# Minibinder designs against a Bacillales effector binding domain-containing protein

The target is an effector binding domain-containing protein from Bacillales.

Target sequence: MEVKTIASFECGIIEKEYQLVGQSITANFPKGFPDAAIKVQMDFERRMDEIANSKSKQVLFSPYMSNGIFATYFASLEVDELNEIPDGMMGLELPLMKYAKICCSNRTIDQGYSKLFAWMGENGYKQNQFNDSCPIEIFYLENGAKEEVVEILIPIH

Starting binder sequence: MPIYIKLSSEEDLKKVTEEDFQALLEAFRKNPDAYKFFLANRDGLSPPRTVVVGGITLEIEPGEENEPFRKLMKKVKEEYEKEN

A model of the two together, with the target as the first chain:
């Protein structure tokens, strides 16, 4: 009998700001994805230990943005300050923002987006599409785990 | 000394010195993925307001129509691609 980790699909609201250090990849969108996102996450996981001031090395933050031609996807760790950035990495400051969030897994991300947008519609939340907002995928890394907990954050008004 | 480049107006663009510009070019040569990200933002990809690369803090006014940012990145692209 196969035991599966079932994502809770629990939805909620969070208000957060983030300071992130990591790597980016930019590729044609949608054609270059998910391959580009997988690549940057794999590359970043080999270098995560270089970020000495991270809050956790087991929680990966992936903000992303797109324009119909390209998308940029990040693999990063949350830090206390943007003052220790390894060569080949970037620091990002994401402003205080409200997010609608859902808990899913790395195997149910598509379903997670569908359920979160439905929940937002049912509750009257609209995605914030101002230029300094972006969705975030948060991966909770676990040694030896075959399925990772993922949170999807959609910025809202 | 940290370098700060603010890009919200033509006045801000005029404050970017040759020294700042050369530091930005060097930061992008050492981080080609950051260069690609900033090029894509020139073409309407919305950046985070604050980005740090190579010891340079960039504060970019949000919006697809940030002309000072587009003008800076046009010059950056011209110089960056001279190596190739």
């Amino acid at each position: 009998m196969e035991v599966k980790t079932i994502a809770s699909f629990e939805c909620g609201i969070i208000e957060k700001e983030y300071q992130l250090v990591g790597q980016s990849i930019t590729a044609n969108f949608p054609k270059g994805f998910p391959d580009a996102a997988i690549k940057v996450q794999m590359d970043f996981e080999r270098r995560m230990d270089e970020i000495a001031n991270s809050k956790s090395k087991q929680v990966l933050f992936s903000p992303y943005m797109s324009n119909g031609i390209f998308a940029t996807y990040f693999a990063s760790l949350e830090v206390d300050e943007l003052n220790e950035i390894p060569d080949g990495m970037m620091g990002l400051e994401l402003p205080l923002m409200k997010y609608a969030k859902i808990c899913c897994s790395n195997r149910t991300i598509d379903q997670g987006y569908s359920k979160l947008f439905a929940w937002m519609g049912e509750n009257g939340y609209k995605q914030n599409q101002f230029n300094d907002s972006c969705p975030i995928e948060i991966f909770y890394l676990e040694n030896g785990a075959k399925e990772e907990v993922v949170e999807i954050l959609i910025p809202i008004h | 000394m940290p370098i700060y480049i603010k890009l919200s107006s033509e006045e801000d663009l005029k404050k970017v010195t040759e020294e700042d510009f050369q530091a930005l070019l060097e930061a992008f040569r050492k981080n080609p993925d950051a260069y690609k990200f900033f090029l894509a933002n020139r073409d309407g990809l919305s950046p985070p307001r604050t980005v740090v690369v190579g010891g340079i803090t960039l504060e970019i006014e949000p919006g697809e129509e940030n002309e000072p940012f587009r003008k800076l990145m046009k010059k950056v692209k011209e110089e960056y691609e001279k190596e190739n």

All structures and binding outcomes here come from computation, not from experiment.

## Design 1: A34R/K36E/P62Q

The starting binder is the first reference, or best design so far, and receives the swaps A34R/K36E/P62Q. Its Ala34 rests on target Met90, Lys36 grazes target Thr26, and Pro62 lies against target Asn131 and Asp132.

Predicted binding is far weaker, and the swaps are dropped. No reliable binding arrangement emerges. A long, charged arginine may fit poorly where alanine meets a methionine, but any of the three swaps could be responsible.

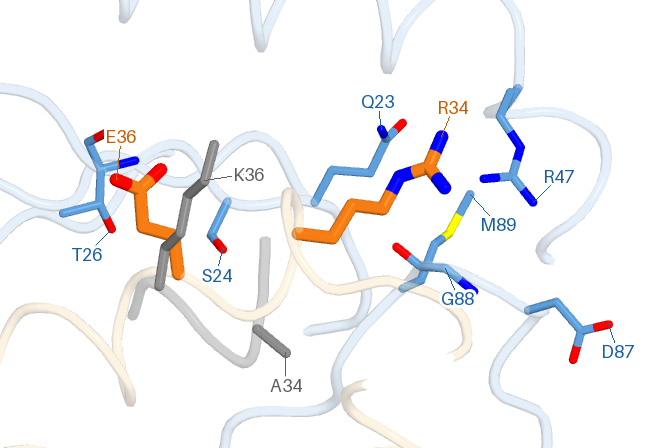
A34R and K36E overlaid on the reference pose near target Ser24, Thr26, Gly88 and Met89, with old side chains gray, new ones orange and target residues blue. Each close-up shows one of several predicted models, with close polar atoms joined by dashes; the description keeps to bonds found in a majority of the models.

## Design 2: N41H

N41H replaces an asparagine in binder helix 3 that has no consistent contact with the target.

The swap is predicted to be advantageous, and this design becomes the reference. His41 packs against target Met65 and Ser66 and hydrogen-bonds to Thr72. Its ring probably suits this partly polar patch by offering both a flat surface and hydrogen-bonding nitrogens. The gain comes despite losses elsewhere, including the salt bridge from binder Arg49 to target Asp132.

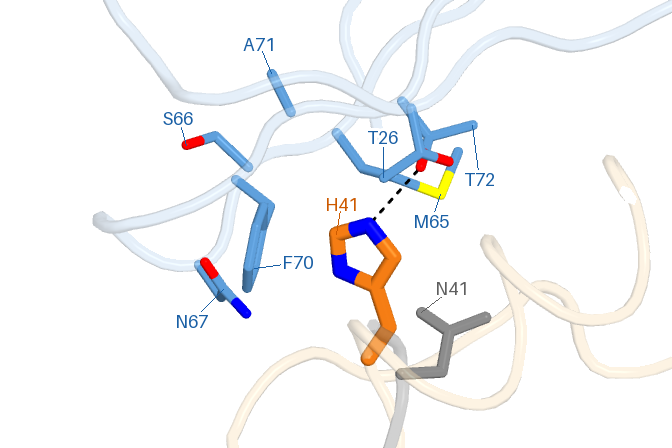
N41H beside target Met65, Ser66, Asn67 and Thr72.

## Design 3: P48V/R49K/T50K

P48V/R49K/T50K covers the entry to binder strand 2. Pro48 sits on target Leu92 and Leu94, Arg49 brushes target Glu93, and Thr50 packs against that glutamate and pairs with its backbone.

Predicted binding is stronger, so all three swaps enter the reference. Both lysines form salt bridges and backbone hydrogen bonds with target Glu93, and Lys49 also reaches target Pro95. Val48 makes only light contact. Charge pairing along the target's strand is a plausible explanation, though no swap is tested alone.

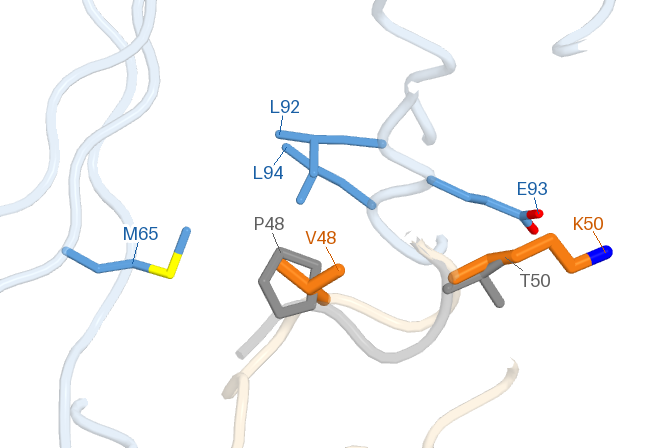
T50K and P48V with target Met65, Leu92, Glu93 and Leu94.

## Design 4: F37K/K50M/V53N

In F37K/K50M/V53N, the outgoing Phe37 of helix 3 nestles among target Met65, Thr72, Phe74 and Met90. Binder Lys50 pairs with target Glu93, and Val53 leans on target Met90.

The combination is predicted to be severely damaging and is discarded. The binder shifts, with Lys37 hydrogen-bonding to target Ser24 and Thr26, and Asn53 to target Ile85 and Asp87. Met50 trades target Glu93 for Met90. The new polar contacts apparently cannot make up for the lost aromatic packing and salt bridge.

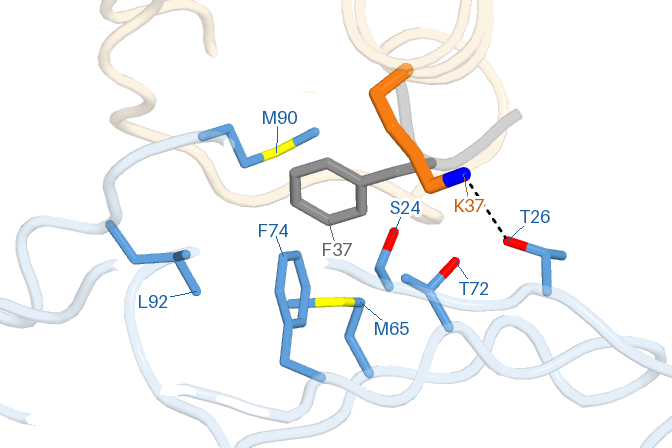
F37K among target Ser24, Thr26, Thr72, Phe74 and Met90.

## Design 5: N31H/F37Y/G44V

N31H/F37Y/G44V alters Phe37 and two binder loop residues. Asn31 hydrogen-bonds to the backbone of target Gly88 and Met89, while Gly44 skims target Asp132.

Predicted binding is weaker, and the reference stands. Tyr37 keeps the phenylalanine's partners and Val44 adds little, but His31 loses the hydrogen bonds. Binder Ala34 and Val53 also come away from target Met90. The missing bonds may matter, as may placing a hydroxyl in a largely nonpolar site.

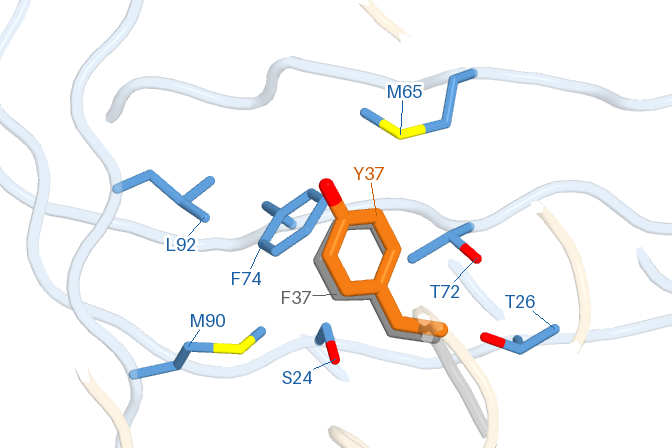
F37Y with target Met65, Thr72, Phe74 and Met90.

## Design 6: F28L/F38L/P47G

F28L/F38L/P47G shrinks three binder residues. Phe28 in helix 2 has no lasting target contact, Phe38 in helix 3 grazes target Met90, and loop residue Pro47 rests on target Met97, Phe130 and Cys134.

Together the swaps are predicted to be advantageous, and they are carried forward. Neither leucine engages the target, and Gly47 only brushes it. Elsewhere, binder Phe37 gains target Leu92 and Val52 gains packing on target Gly91, while Val51 and Val53 lose packing. The binder may settle differently, but the contacts do not clearly explain the gain.

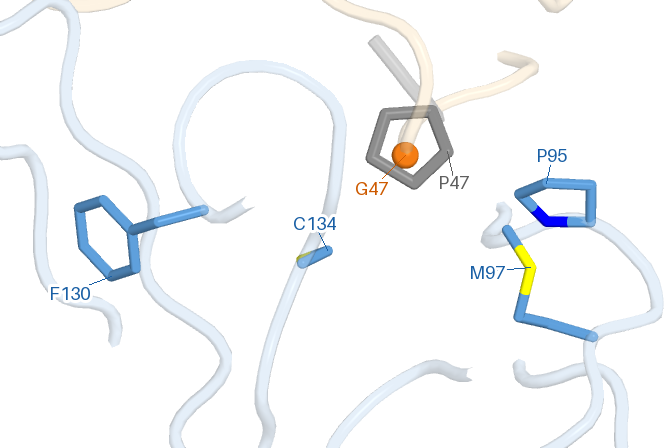
P47G near target Pro95, Met97, Phe130 and Cys134.

## Design 7: M1G/K14E/D33N

Of the binder residues changed in M1G/K14E/D33N, only Asp33 in helix 3 holds the target, through a backbone hydrogen bond to Ser24.

Predicted binding is about the same, leaving the reference in place. Asn33 keeps that bond and adds one to the backbone of target Ser24. Gly1 and Glu14 stay clear of the interface, which probably explains why even a charge reversal is accommodated.

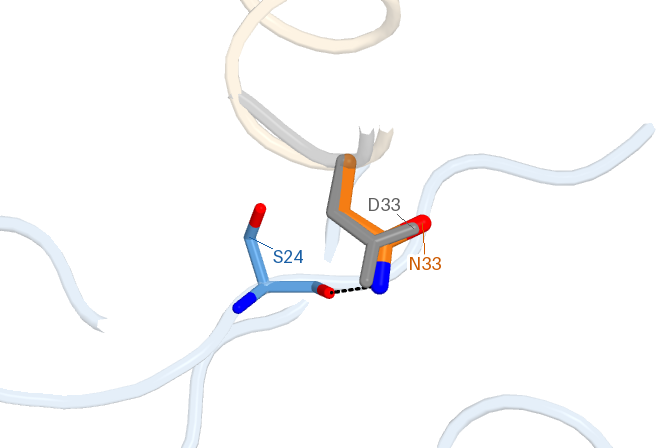
D33N next to target Ser24.

## Design 8: N31I/F37S/H41F

N31I/F37S/H41F replaces three contacting binder residues. Asn31 bonds to the target backbone at Gly88 and Met89, Phe37 fills the site around target Phe74, and His41 meets target Met65, Ser66 and Thr72.

This set is predicted to be damaging and is not kept. Ile31 cannot make the side-chain hydrogen bonds, and Ser37 retains only target Met90. Phe41 loses the bond to target Thr72 but packs on Met65, Phe74 and Leu92, perhaps partly filling in for the ring removed from position 37.

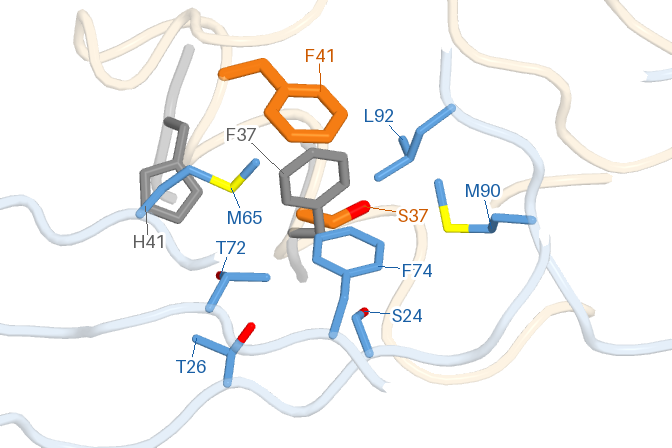
F37S and H41F around target Met65, Thr72, Phe74, Met90 and Leu92.

## Design 9: F37L/V52P/E64I

F37L/V52P/E64I changes the binder's Phe37 in its nonpolar site, the non-contacting Glu64, and Val52 in strand 2. The valine packs on target Leu82 and Ile85 and pairs with the backbone of Gly91.

Predicted binding is much weaker, so the reference stays. The complex cannot be placed with confidence. Proline lacks a backbone NH and could disrupt strand pairing, while leucine may underfill the space left by Phe37.

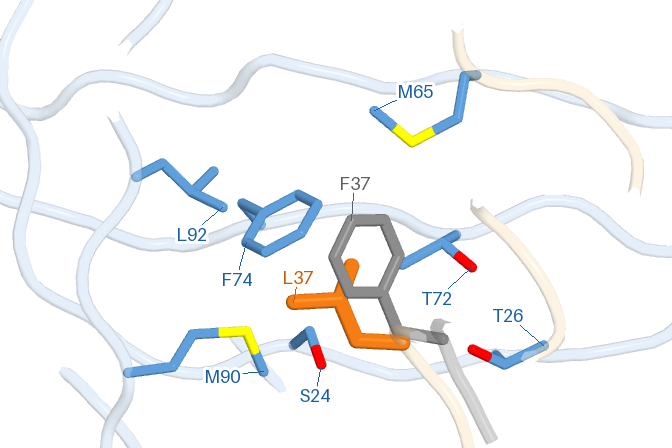
F37L overlaid on the reference pose among target Met65, Phe74, Met90 and Leu92.

## Design 10: N31H/H41T/V51N

With N31H/H41T/V51N, the binder exchanges Asn31, bonded to target Gly88 and Met89, and His41, bonded to target Thr72. Val51 lightly touches target Met90, Gly91 and Leu92.

The swaps are predicted to be highly damaging and are set aside. No dependable pose is found. His31 already lacks the asparagine's bonds in design 5, and threonine may be too short to stand in for His41.

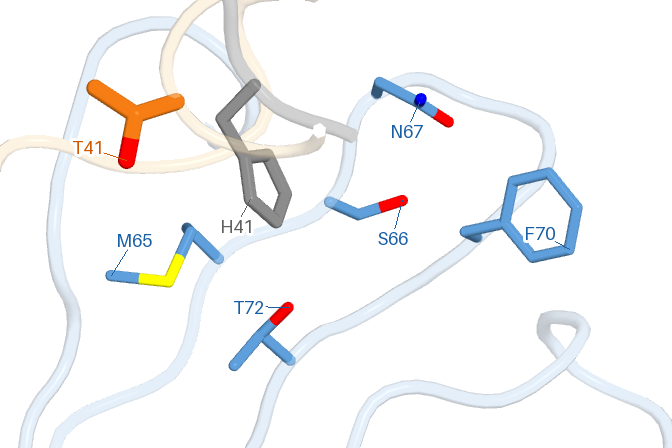
H41T overlaid on the reference pose near target Met65, Ser66 and Thr72.

## Design 11: D33N

D33N now appears alone, at the binder residue whose backbone bonds to target Ser24.

It is predicted to be tolerated, with no real gain, and is not adopted. The extra hydrogen bond to the backbone of target Ser24 returns. An added bond need not help, possibly because it only replaces one to water.

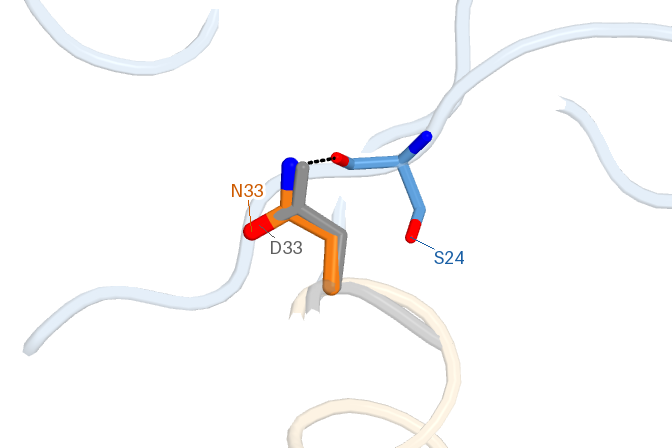
The single swap D33N beside target Ser24.

## Design 12: F37V/K50H/E64Y

F37V/K50H/E64Y replaces the binder ring beside target Phe74, a lysine paired with target Glu93, and a loop glutamate without steady contacts.

Far weaker predicted binding rules this design out. Val37 reaches only target Phe74 and Met90. His50 hydrogen-bonds to target Glu93, but the salt bridges from both binder positions 49 and 50 vanish. These losses seem to outweigh the new contacts of Tyr64 with target Phe130 and Asn131.

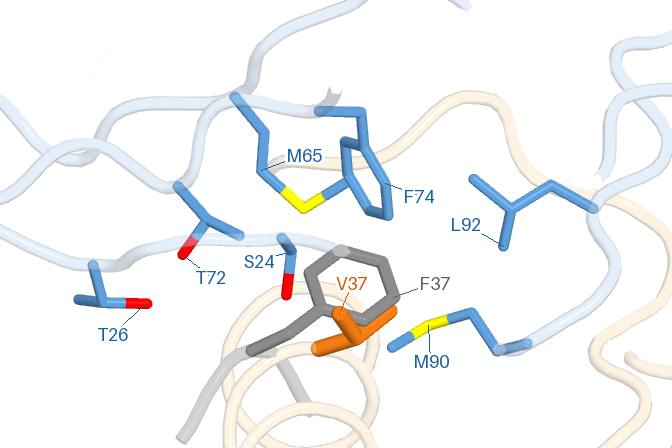
F37V with target Met65, Thr72, Phe74, Met90 and Leu92.

## Design 13: Q22R

Q22R changes a glutamine in binder helix 2 that makes no stable target contact.

Predicted binding is essentially unchanged, and the reference remains. Arg22 does not engage the target either, so its charge presumably has nothing to pair with there.

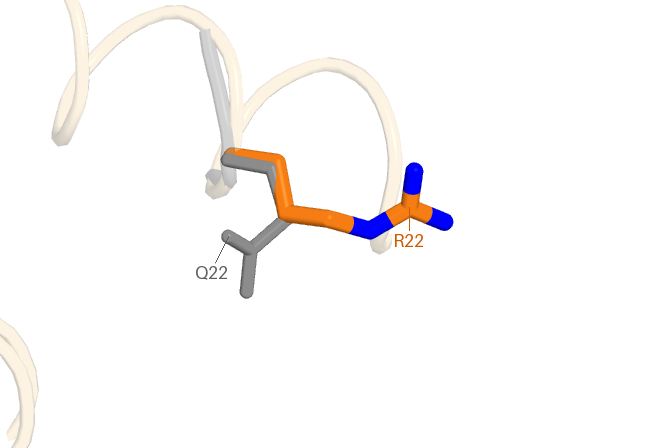
Q22R, with no target residue close enough to draw.

## Design 14: F37A/V48H/K50S

F37A/V48H/K50S takes out the binder's well-packed Phe37, its Val48, which skims target Met65 and Leu92 through Pro95, and its Lys50, a partner of target Glu93.

The result is predicted to be very damaging and goes no further. The binder finds no convincing position. Alanine probably leaves the nonpolar site largely empty, and serine cannot form a salt bridge.

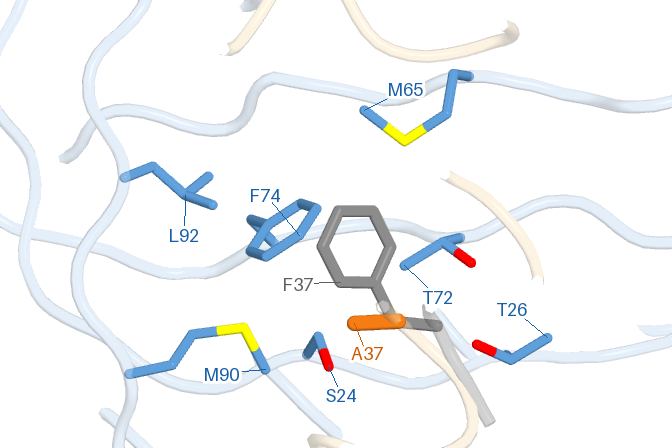
F37A overlaid on the reference pose among target Met65, Phe74, Met90 and Leu92.

## Design 15: H41N/G47P/V48P

H41N/G47P/V48P restores three starting residues. In the reference, His41 contacts target Met65, Ser66 and Thr72, while binder Gly47 and Val48 brush the area around target Leu94 and Pro95.

Predicted binding is much weaker, and the reversions are rejected. Asn41 only grazes target Met65, and Pro47 has no steady partner, although Pro48 packs on target Leu92 and Leu94. Losing the histidine likely contributes, given design 2, and the prolines may also restrict the loop.

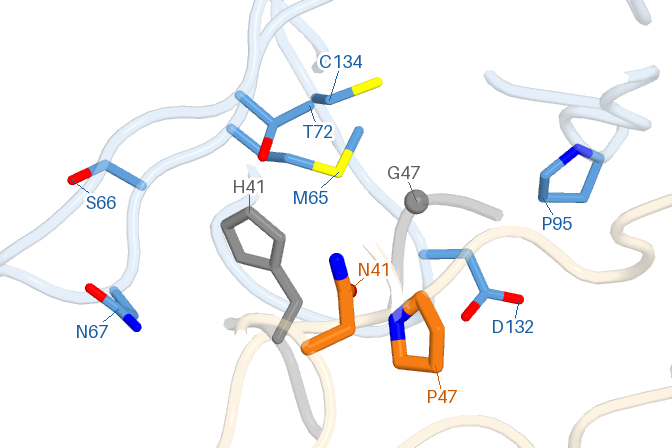
H41N and G47P near target Met65, Ser66, Thr72, Pro95 and Cys134.

## Design 16: K36Q/L45I/V51I

In K36Q/L45I/V51I, binder Leu45 starts out against target Met65. Lys36 just reaches target Thr26, and Val51 skims target Met90 through Leu92.

The trio is predicted to be tolerated but does not displace the reference. Gln36 and Ile51 remain marginal, and Ile45 leaves target Met65 for a faint contact with Asp132. These positions appear to have room for conservative swaps.

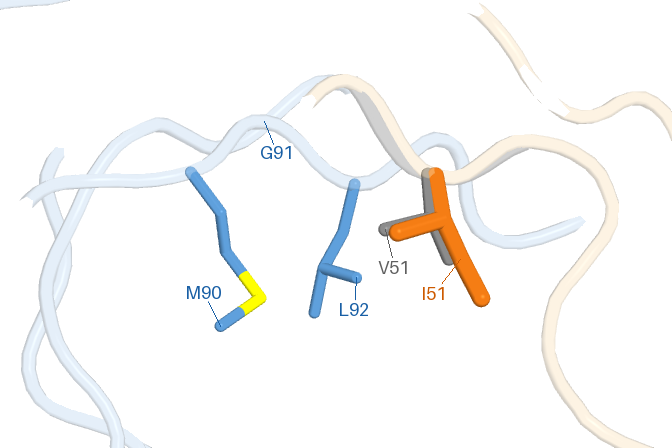
V51I alongside target Met90, Gly91 and Leu92.

## Design 17: A34M/F37L/K50L

A34M/F37L/K50L alters binder Ala34 and Phe37, which both rest on target Met90, and Lys50, which pairs with target Glu93.

Predicted binding is far weaker, and none of the swaps is retained. Met34 keeps target Met90, but Leu37 holds only Thr72 and Phe74. Leu50 gives up both backbone pairing and salt bridge to pack on target Leu92. Hydrophobicity alone seems a poor substitute for matching shape and charge.

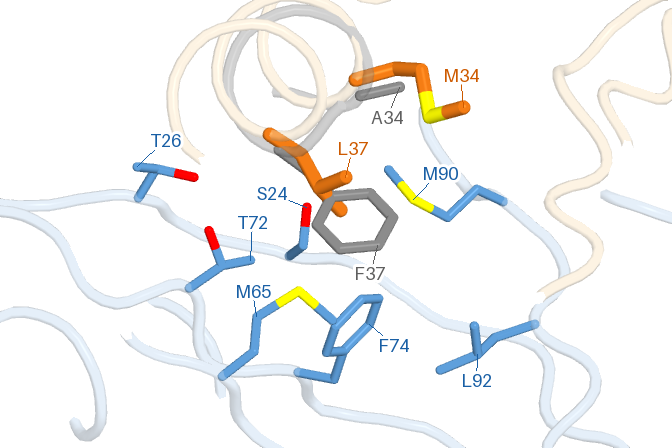
F37L and A34M with target Thr72, Phe74, Met90 and Leu92.

## Design 18: D33E/K49R/E64Q

D33E/K49R/E64Q changes binder Asp33, bonded to target Ser24, and Lys49, which meets target Glu93 and Pro95. Glu64 has no regular partner.

Predicted binding holds about level, so the reference is unchanged. Glu33 bonds to the backbone of target Thr26 instead, and Gln64 stays unengaged. Arg49 preserves the salt bridge, backbone pairing and proline contact, suggesting that either positive side chain can serve here.

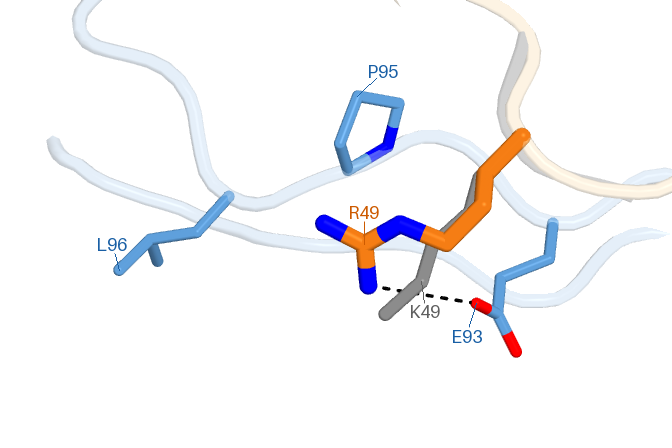
K49R beside target Glu93, Pro95 and Leu96.

## What the target wants from a binder

The best overall is design 6, carrying F28L/F38L/N41H/P47G/P48V/R49K/T50K. Its predicted binding is far stronger than that of the starting binder, and its interface is modelled with confidence.

Final binder sequence: MPIYIKLSSEEDLKKVTEEDFQALLEALRKNPDAYKFLLAHRDGLSGVKKVVVGGITLEIEPGEENEPFRKLMKKVKEEYEKEN

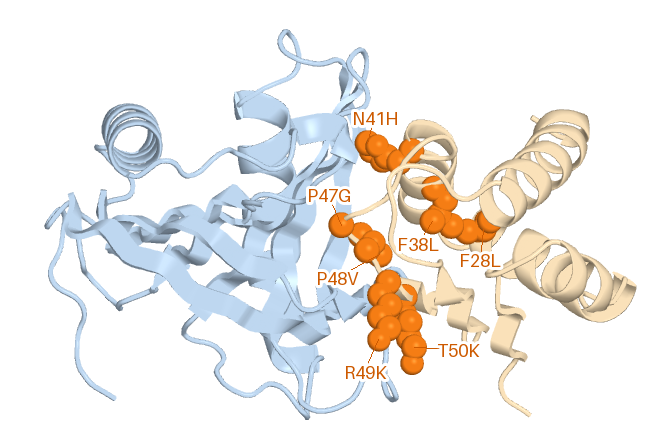
The final complex, with the target pale blue, the binder pale orange and side chains that differ from the start as orange spheres.

On binder helix 3, the predictions favor phenylalanine at 37, against target Met65, Thr72, Phe74, Met90 and Leu92. Every design replacing it has weaker predicted binding, though always alongside other swaps. Histidine at 41, which combines packing with a hydrogen bond to target Thr72, is the only swap shown to help on its own. The preferred designs also keep a small alanine at 34 beside target Met90, and asparagine at 31 bonded to the backbone of target Gly88 and Met89.

On binder strand 2, the predictions favor positive side chains facing target Glu93: lysine or arginine at 49 and lysine at 50. Backbone pairing with target Glu93 and Gly91 is retained, with Val52 covering target Leu82 and Ile85. Glycine at 47 and valine at 48 accompany predicted gains, but their own contributions are unresolved.

The predictions argue against combinations that shrink or add polarity to position 37, remove the ring at 41 or the charge at 50, or put proline into the paired strand. The swaps tried at binder positions 1, 14, 22 and 33 make little predicted difference.